# Swapping side chains on a nanobody against a clostridial ATP synthase epsilon chain

Target, the Clostridium ATP synthase epsilon chain: MNKFKLIVTTPERVLISGEVSRVLCKNAVGEFEILAGHQPYLTATVPTVTRIDDENGESKYLFTSTGLMKVQNNEVTFCVNSAEWPEEIDEARAMNAKQRAEERLKNKTDELDEKRAKLALARAMSRLKLKEM

Starting nanobody: QVQLQESGGGLVQPGGSLRLSCAASGTIILSDLFGWYRQAPGKERELVASIFFVPITFYAESVEGRFTISRDNVKNTLYLQMNSLKPEDTAMYYCRDFELDSWGQGTQVTVSS

Predicted starting complex, target first:
């Protein structure tokens, strides 16, 4: 299968550096997919469970937060604030974060607090979804 | 309401330079992920430069090598240095905080002889 180079990083580490066949991720518009030969593309990403198919087509999943993805010359660079493999996620902590975000949304005070709470909720729900898989 | 304010736009001849600024109002703590968009008449907004956790930067192919994004954390201000400007760079320029999904009002850049 056709393949491309993928680098996934946070400020603290490199999670992936190698050849893959597919990336499925999410931005403000919805889910999107990168395959080999994809045209140049630059997008901001939102918290989601990111799917990566390796060069043999085997799927791996990780949590990725808000980030930037650049596609050019058959290479993908994906920088995110945080990223976690399933085994790195503390489910109890993610559940507590979800509950805190839900409470902030019920007690909304202004538009900025609402935006921050929605983002925190999206991060927590994505982490929990990954653990359920 | 959260407001980002751009400044520094104007009229410039081809080959000239401009420096755009984007400041956050009030007590807002800016996130680690910002970008500059531009919108030419009749076209959709396009992301031209972005900065993630200094010093990691990304540029659209059309502006790479000519534009430089930077951030002053002390002043809580985002900058876009635009060099070697071309007529096709003419657009309204907006800054955006991607985590808060907050936009500025825009600043016009016009490049014409």
């Amino acid at each position: 299968m056709n393949k491309f180079k993928l680098i996934v990083t946070t400020p603290e580490r490199v999670l992936i550096s190698g050849e893959v066949s597919r990336v499925l991720c999410k931005n403000a518009v919805g889910e999107f997919e990168i395959l080999a030969g994809h045209q140049p593309y630059l997008t901001a990403t939102v918290p989601t469970v990111t799917r990566i198919d390796d060069e043999n087509g085997e799927s791996k999943y990780l949590f990725t937060s808000t980030g930037l993805m650049k596609v050019q010359n058959n290479e993908v660079t994906f920088c995110v604030n945080s990223a976690e493999w399933p085994e790195e996620i503390d489910e109890a902590r993610a559940m507590n974060a979800k509950q805190r975000a839900e409470e902030r949304l019920k007690n909304k005070t202004d538009e900025l607090d609402e935006k921050r709470a929605k983002l925190a909720l999206a991060r927590a729900m994505s982490r929990l979804k990954l653990k359920e898989m | 309401q959260v407001q980002l304010q751009e400044s520094g736009g104007g009229l410039v001849q081809p080959g000239g330079s401009l420096r755009l600024s984007c400041a956050a109002s009030g007590t807002i703590i800016l996130s680690d992920l910002f970008g500059w968009y531009r919108q030419a008449p009749g076209k959709e907004r396009e992301l031209v430069a972005s900065i993630f956790f200094v010093p990691i930067t990304f540029y659209a192919e059309s502006v790479e090598g000519r534009f430089t994004i930077s951030r002053d954390n002390v002043k809580n201000t985002l900058y876009l240095q635009m060099n070697s400007l071309k007529p096709e760079d003419t657009a309204m320029y907006y800054c955006r905080d991607f985590e808060l999904d907050s936009w500025g009002q825009g600043t016009q850049v016009t490049v014409s002889s």

The nanobody's CDR2 lies across target strands carrying Leu42, Leu68, Lys70 and Cys79, with CDR1 alongside. CDR3 reaches from target Ala44 to the helical residues Leu112, Lys115, Arg116 and Leu119. Numbering is sequential along each chain, not by an antibody scheme. All structures and binding outcomes here are computed, and none has been checked by experiment.

## Mutant 1

Swapping Ser50 to Asn, Phe58 to Val and Asp101 to Tyr is predicted to impair binding severely. Originally, Ser50 touches target Leu68, Phe58 covers the patch around Leu42, Leu68 and Cys79, and Asp101 makes a backbone hydrogen bond to Lys115. The mutant cannot be placed reliably, so no single swap can be blamed.

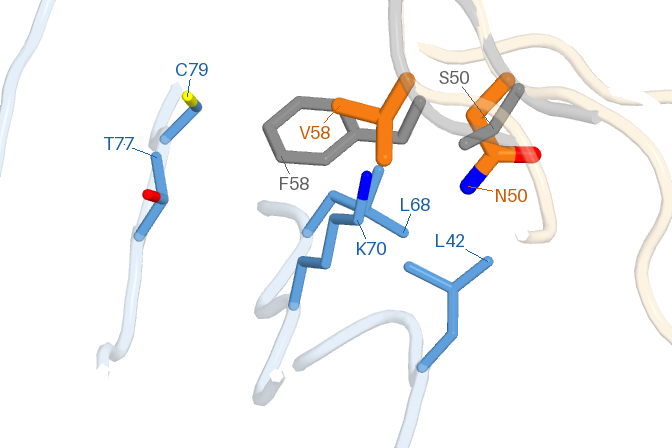
Phe58 to Val and Ser50 to Asn near target Leu42, Leu68 and Cys79, with old side chains gray, new ones orange and target residues blue. Dashes in these pictures mark polar contacts in a single prediction; some don't hold up in repeat predictions, and the text doesn't count them.

## Mutant 2

Ile28 to Pro, Leu33 to Trp and Ser50 to Asn together are predicted to diminish binding sharply. Ile28 only grazes target Leu112, but Leu33 lies against Thr66, Gly67 and Leu68, which Ser50 also touches. Larger side chains may crowd that surface, though the mutant's position is too uncertain to tell.

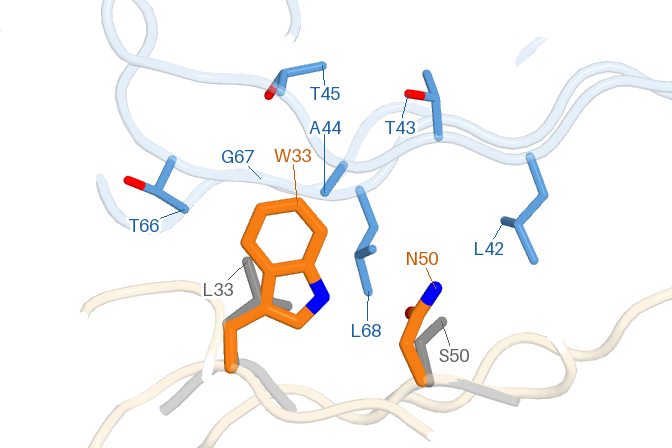
Leu33 to Trp and Ser50 to Asn near target Thr66, Gly67 and Leu68, with the mutant laid onto the earlier pose.

## Mutant 3

Phe98 to Ile is predicted to improve binding greatly, making this the best design so far. The CDR3 ring touches target Ala44 and Leu68, whereas isoleucine keeps only Ala44. Framework Glu61 gains target Pro40 and Gln72, while Val2 loses Leu112. A smaller hydrophobic group may let the whole nanobody settle more comfortably.

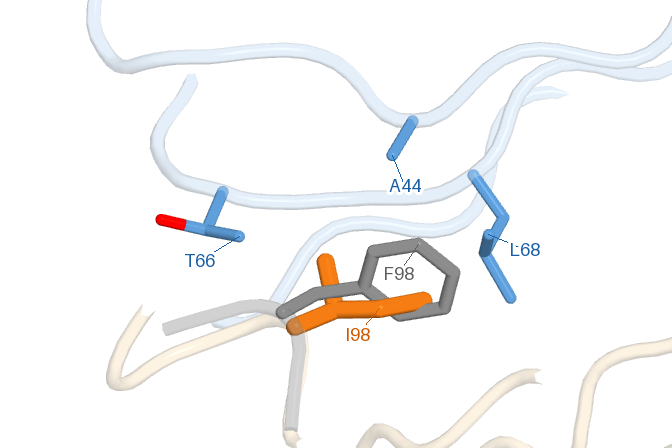
Phe98 to Ile beside target Ala44, Thr66 and Leu68.

## Mutant 4

With Phe34 to Val and Phe52 to Leu, the swaps are predicted to impair binding heavily. Neither residue at 34 holds a lasting target contact. In CDR2, Phe52 rests against target Leu68, Cys79, Val80 and Asn81, but leucine merely brushes Cys79 and Asn81, and Glu61 loses Gln72. Thinner packing in this combination may explain the drop.

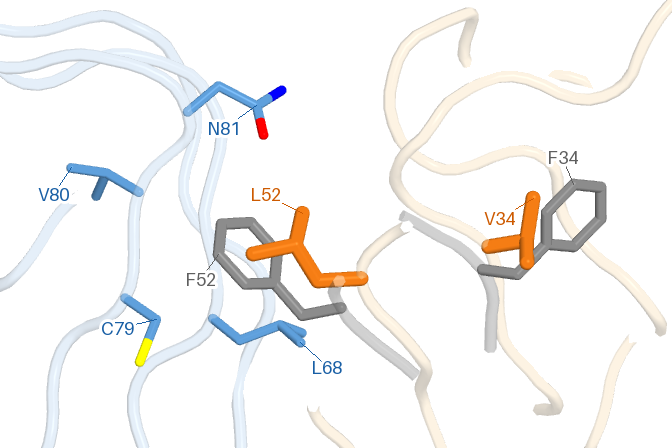
Phe52 to Leu and Phe34 to Val, with target Leu68, Cys79, Val80 and Asn81.

## Mutant 5

The combination of Ser50 to Tyr, Phe58 to Leu and Glu99 to Leu is predicted to diminish binding drastically. No dependable complex emerges. Leucine cannot reproduce Glu99's side-chain hydrogen bonding, which may matter at target Asn81, and tyrosine may be too large beside Leu68. Every mutant enlarging position 50 so far has fared badly, though always with other swaps present.

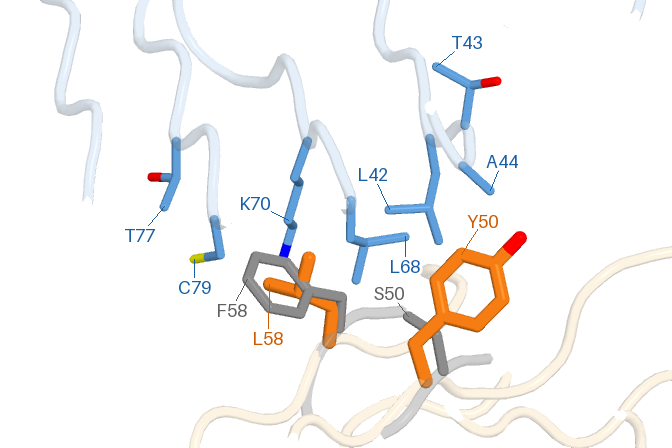
Phe58 to Leu and Ser50 to Tyr near target Leu42, Ala44, Leu68 and Lys70.

## Mutant 6

Pairing Asp32 to Asn with Phe52 to Leu is predicted to impair binding. Position 32, in CDR1, has no persistent contact either way. Leu52 keeps target Leu68 and Cys79 but gives up Val80 and Asn81, and Leu33 loses Thr66. New contacts from Val54 to target Pro11 and Ile56 to Cys79 apparently do not compensate.

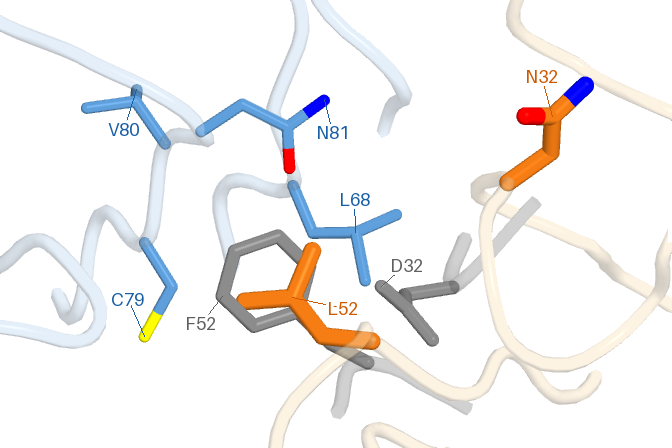
Phe52 to Leu and Asp32 to Asn, with target Leu68, Cys79, Val80 and Asn81.

## Mutant 7

Ile28 to Tyr is predicted to leave binding about the same. Neither side chain engages the target consistently from this CDR1 position, although Val2 regains target Leu112. The Phe98 to Ile design remains the best so far.

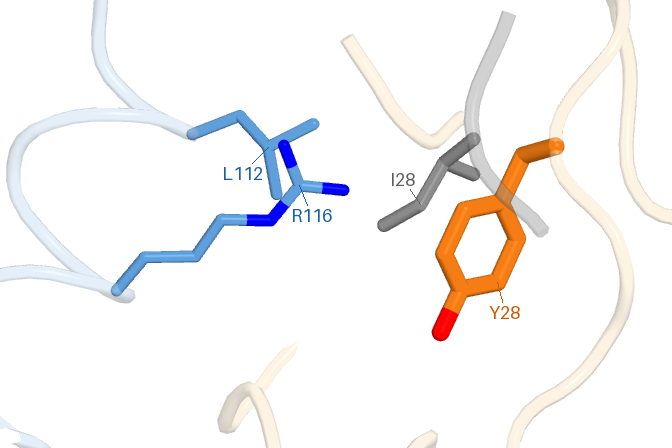
Ile28 to Tyr near target Leu112 and Arg116.

## Mutant 8

Together, Ile28 to Tyr, Asp32 to Asn and Phe58 to Leu are predicted to boost binding, and all carry forward. The CDR1 positions still lack stable contacts. Leu58 retains target Leu42, Leu68 and Lys70 while releasing Thr77 and Cys79. Ile56 picks up Cys79, Val2 reaches Leu112, and Glu64 hydrogen bonds to Gln72, although Leu33 loses Thr66 and Glu99 loses Leu119.

Leucine seems sufficient for this hydrophobic patch. Since Tyr28 alone changes little, the gain probably involves 32 or 58, but they are not separated.

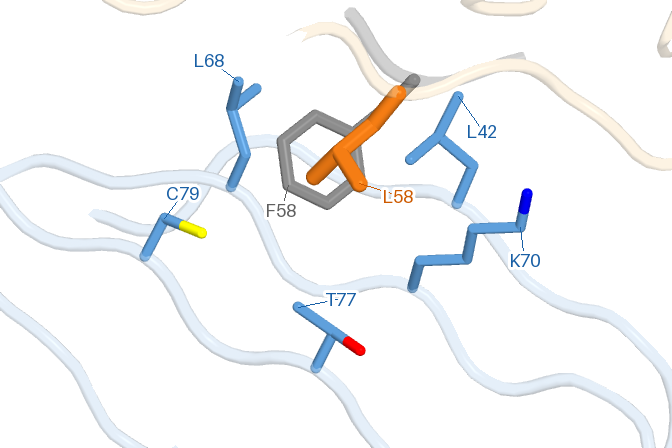
Phe58 to Leu against target Leu42, Leu68, Lys70, Thr77 and Cys79.

## Mutant 9

Changing Asp101 to Asn is predicted to have little effect on binding, and the swap is not kept. The backbone hydrogen bond to target Lys115 survives, while Val2 slips off Leu112. Even next to a lysine, the negative charge at this CDR3 position appears dispensable.

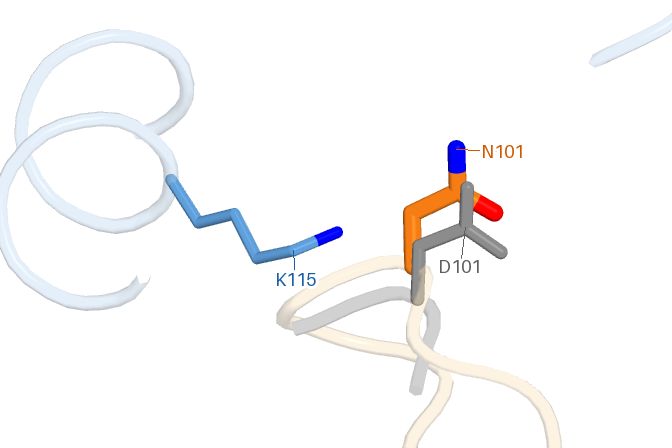
Asp101 to Asn beside target Lys115.

## Mutant 10

Ser50 to Gly with Phe53 to Leu is predicted to improve binding, giving a new best design so far. Both CDR2 swaps reduce direct contact: Gly50 hardly reaches target Leu68, and Leu53 lets go of Pro11. Elsewhere, Leu100 adds packing against Lys115 and Val2 loses Leu112. Extra room at 50 would fit the poor results with Asn and Tyr, but either swap could be responsible.

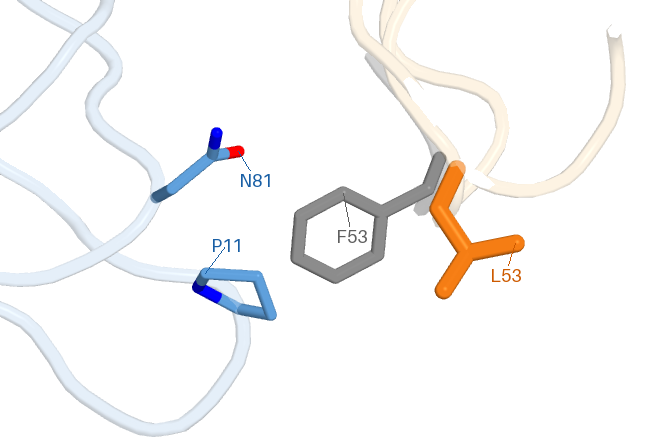
Phe53 to Leu near target Pro11 and Asn81.

## Mutant 11

The set Leu33 to Val, Phe34 to Val and Ile56 to Lys is predicted to boost binding and becomes the best design so far. Val33 keeps target Leu68 and trades Gly67 for Thr66, while position 34 stays out of steady contact. Lys56 rests against Cys79, which isoleucine only skims, presumably using its long hydrocarbon stem. Val2 and Tyr28 also gain target Leu112. The credit cannot be divided, but Val34, also present in mutant 4, is evidently tolerable here.

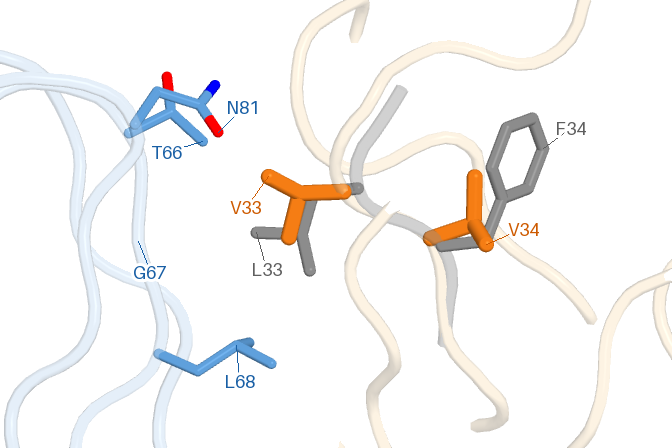
Leu33 to Val and Phe34 to Val, with target Thr66, Gly67, Leu68 and Asn81.

## Mutant 12

Swapping Ile51 to Met, Leu58 to Asn and Tyr59 to Trp is predicted to diminish binding. Position 51 remains at the fringe of target Leu68. Polar Asn58 abandons Leu42, Leu68, Lys70 and Thr77. Trp59 takes over much of that surface, but without Tyr59's backbone hydrogen bond to Lys70. Phe52 also loses Gly67, Lys56 loses Cys79 and Glu61 loses Pro40, suggesting a poorer overall fit.

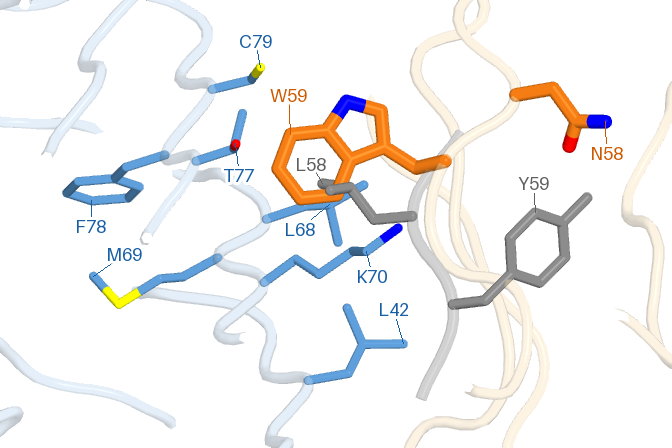
Tyr59 to Trp and Leu58 to Asn near target Leu42, Leu68, Lys70 and Cys79, with the old binder laid onto the new pose.

## Mutant 13

On its own, Phe52 to Leu is predicted to leave binding roughly unchanged, so Phe52 stays. Leucine holds target Cys79 and Val80, and reaches Pro11 in place of Gly67 and Leu68. The ring is therefore not essential here, and the losses in mutants 4 and 6 probably depend on the accompanying swaps or the earlier background.

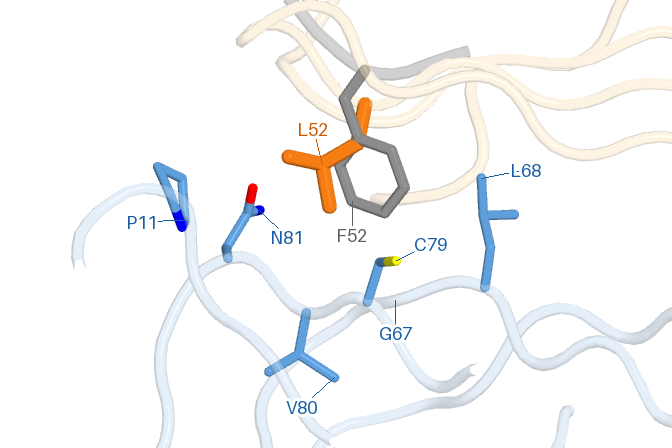
Phe52 to Leu among target Pro11, Gly67, Leu68, Cys79 and Val80.

## Mutant 14

Tyr59 to Arg is predicted to impair binding. The backbone hydrogen bond to target Lys70 persists, but farther away Tyr28 loses Leu112 and Leu100 loses Arg116. Added positive charge near Lys70 might be unfavorable, though the local contacts do not explain the result.

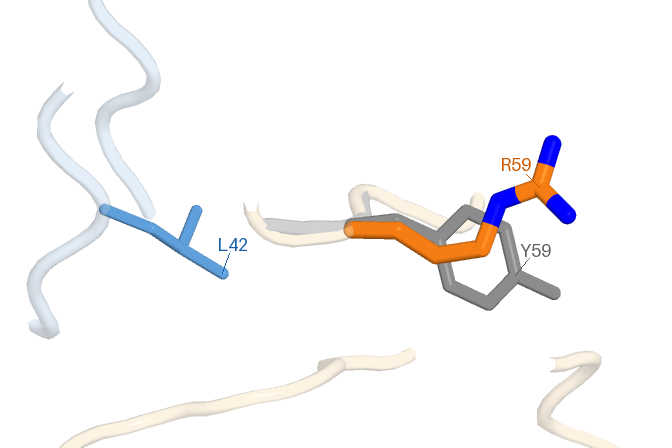
Tyr59 to Arg near target Leu42.

## Mutant 15

Asn32 to Arg, Glu99 to Lys and Leu100 to Arg are jointly predicted to diminish binding. Position 32 stays peripheral to target Asn81. Lys99 loses the hydrogen bond to Asn81 and only brushes Thr66. Arg100 gives up leucine's packing against Lys115 and Arg116, along with the backbone hydrogen bond to Lys115. Repulsion from this basic helix is a plausible cause, though the swaps are not tested singly.

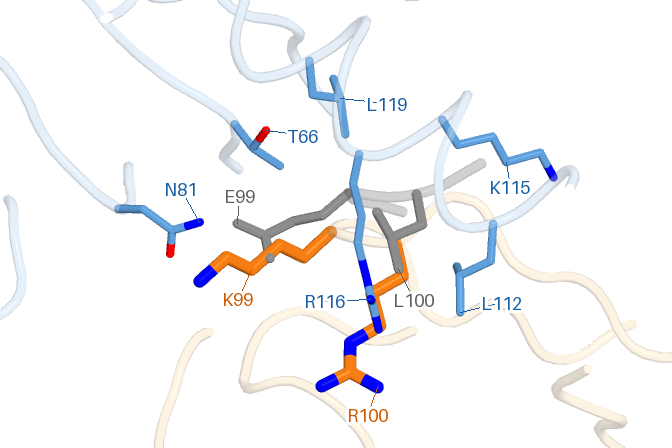
Leu100 to Arg and Glu99 to Lys near target Thr66, Asn81, Lys115 and Arg116.

## What this target wants

Mutant 11 is the best design overall, with a confidently modelled interface and much better predicted binding than the start.

Its sequence: QVQLQESGGGLVQPGGSLRLSCAASGTYILSNVVGWYRQAPGKERELVAGIFLVPKTLYAESVEGRFTISRDNVKNTLYLQMNSLKPEDTAMYYCRDIELDSWGQGTQVTVSS

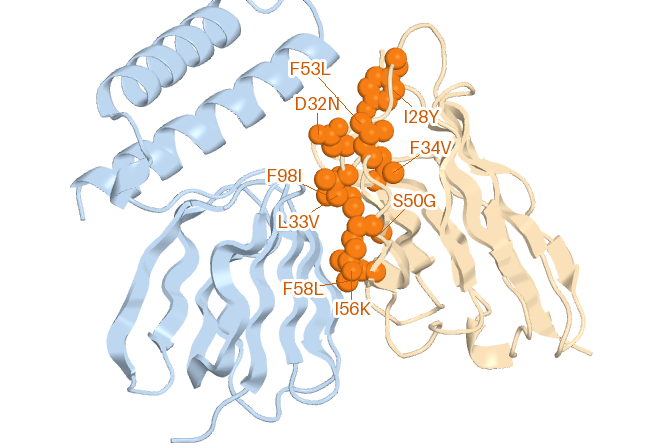
The whole final complex, with the target pale blue, the binder pale orange and side chains that differ from the start as orange spheres.

The predictions favor moderately sized hydrophobic groups over the target's strands. The clearest case is nanobody Ile98 against target Ala44, the only swap to give a gain alone. Leu47 and Leu58 cover target Leu42, Val33 and Leu58 meet Leu68, and Phe or Leu at 52 covers Cys79 and Val80, with Lys56 alongside. Position 50 appears best kept small.

Polar contacts frame that core. Target Lys70 takes a salt bridge from nanobody Glu64 and a backbone hydrogen bond from Tyr59, while target Asn81 pairs with Glu99. On the helix, nanobody Val2 and Tyr28 meet Leu112, Leu100 lies against Lys115 and Arg116, and residues 100 to 102 hydrogen bond to Lys115, with Asp or Asn acceptable at 101.

The predictions disfavor Arg at 59 and, on evidence from combined swaps only, bulk at 33 or 50, a polar residue at 58, and positive charges at 99 and 100.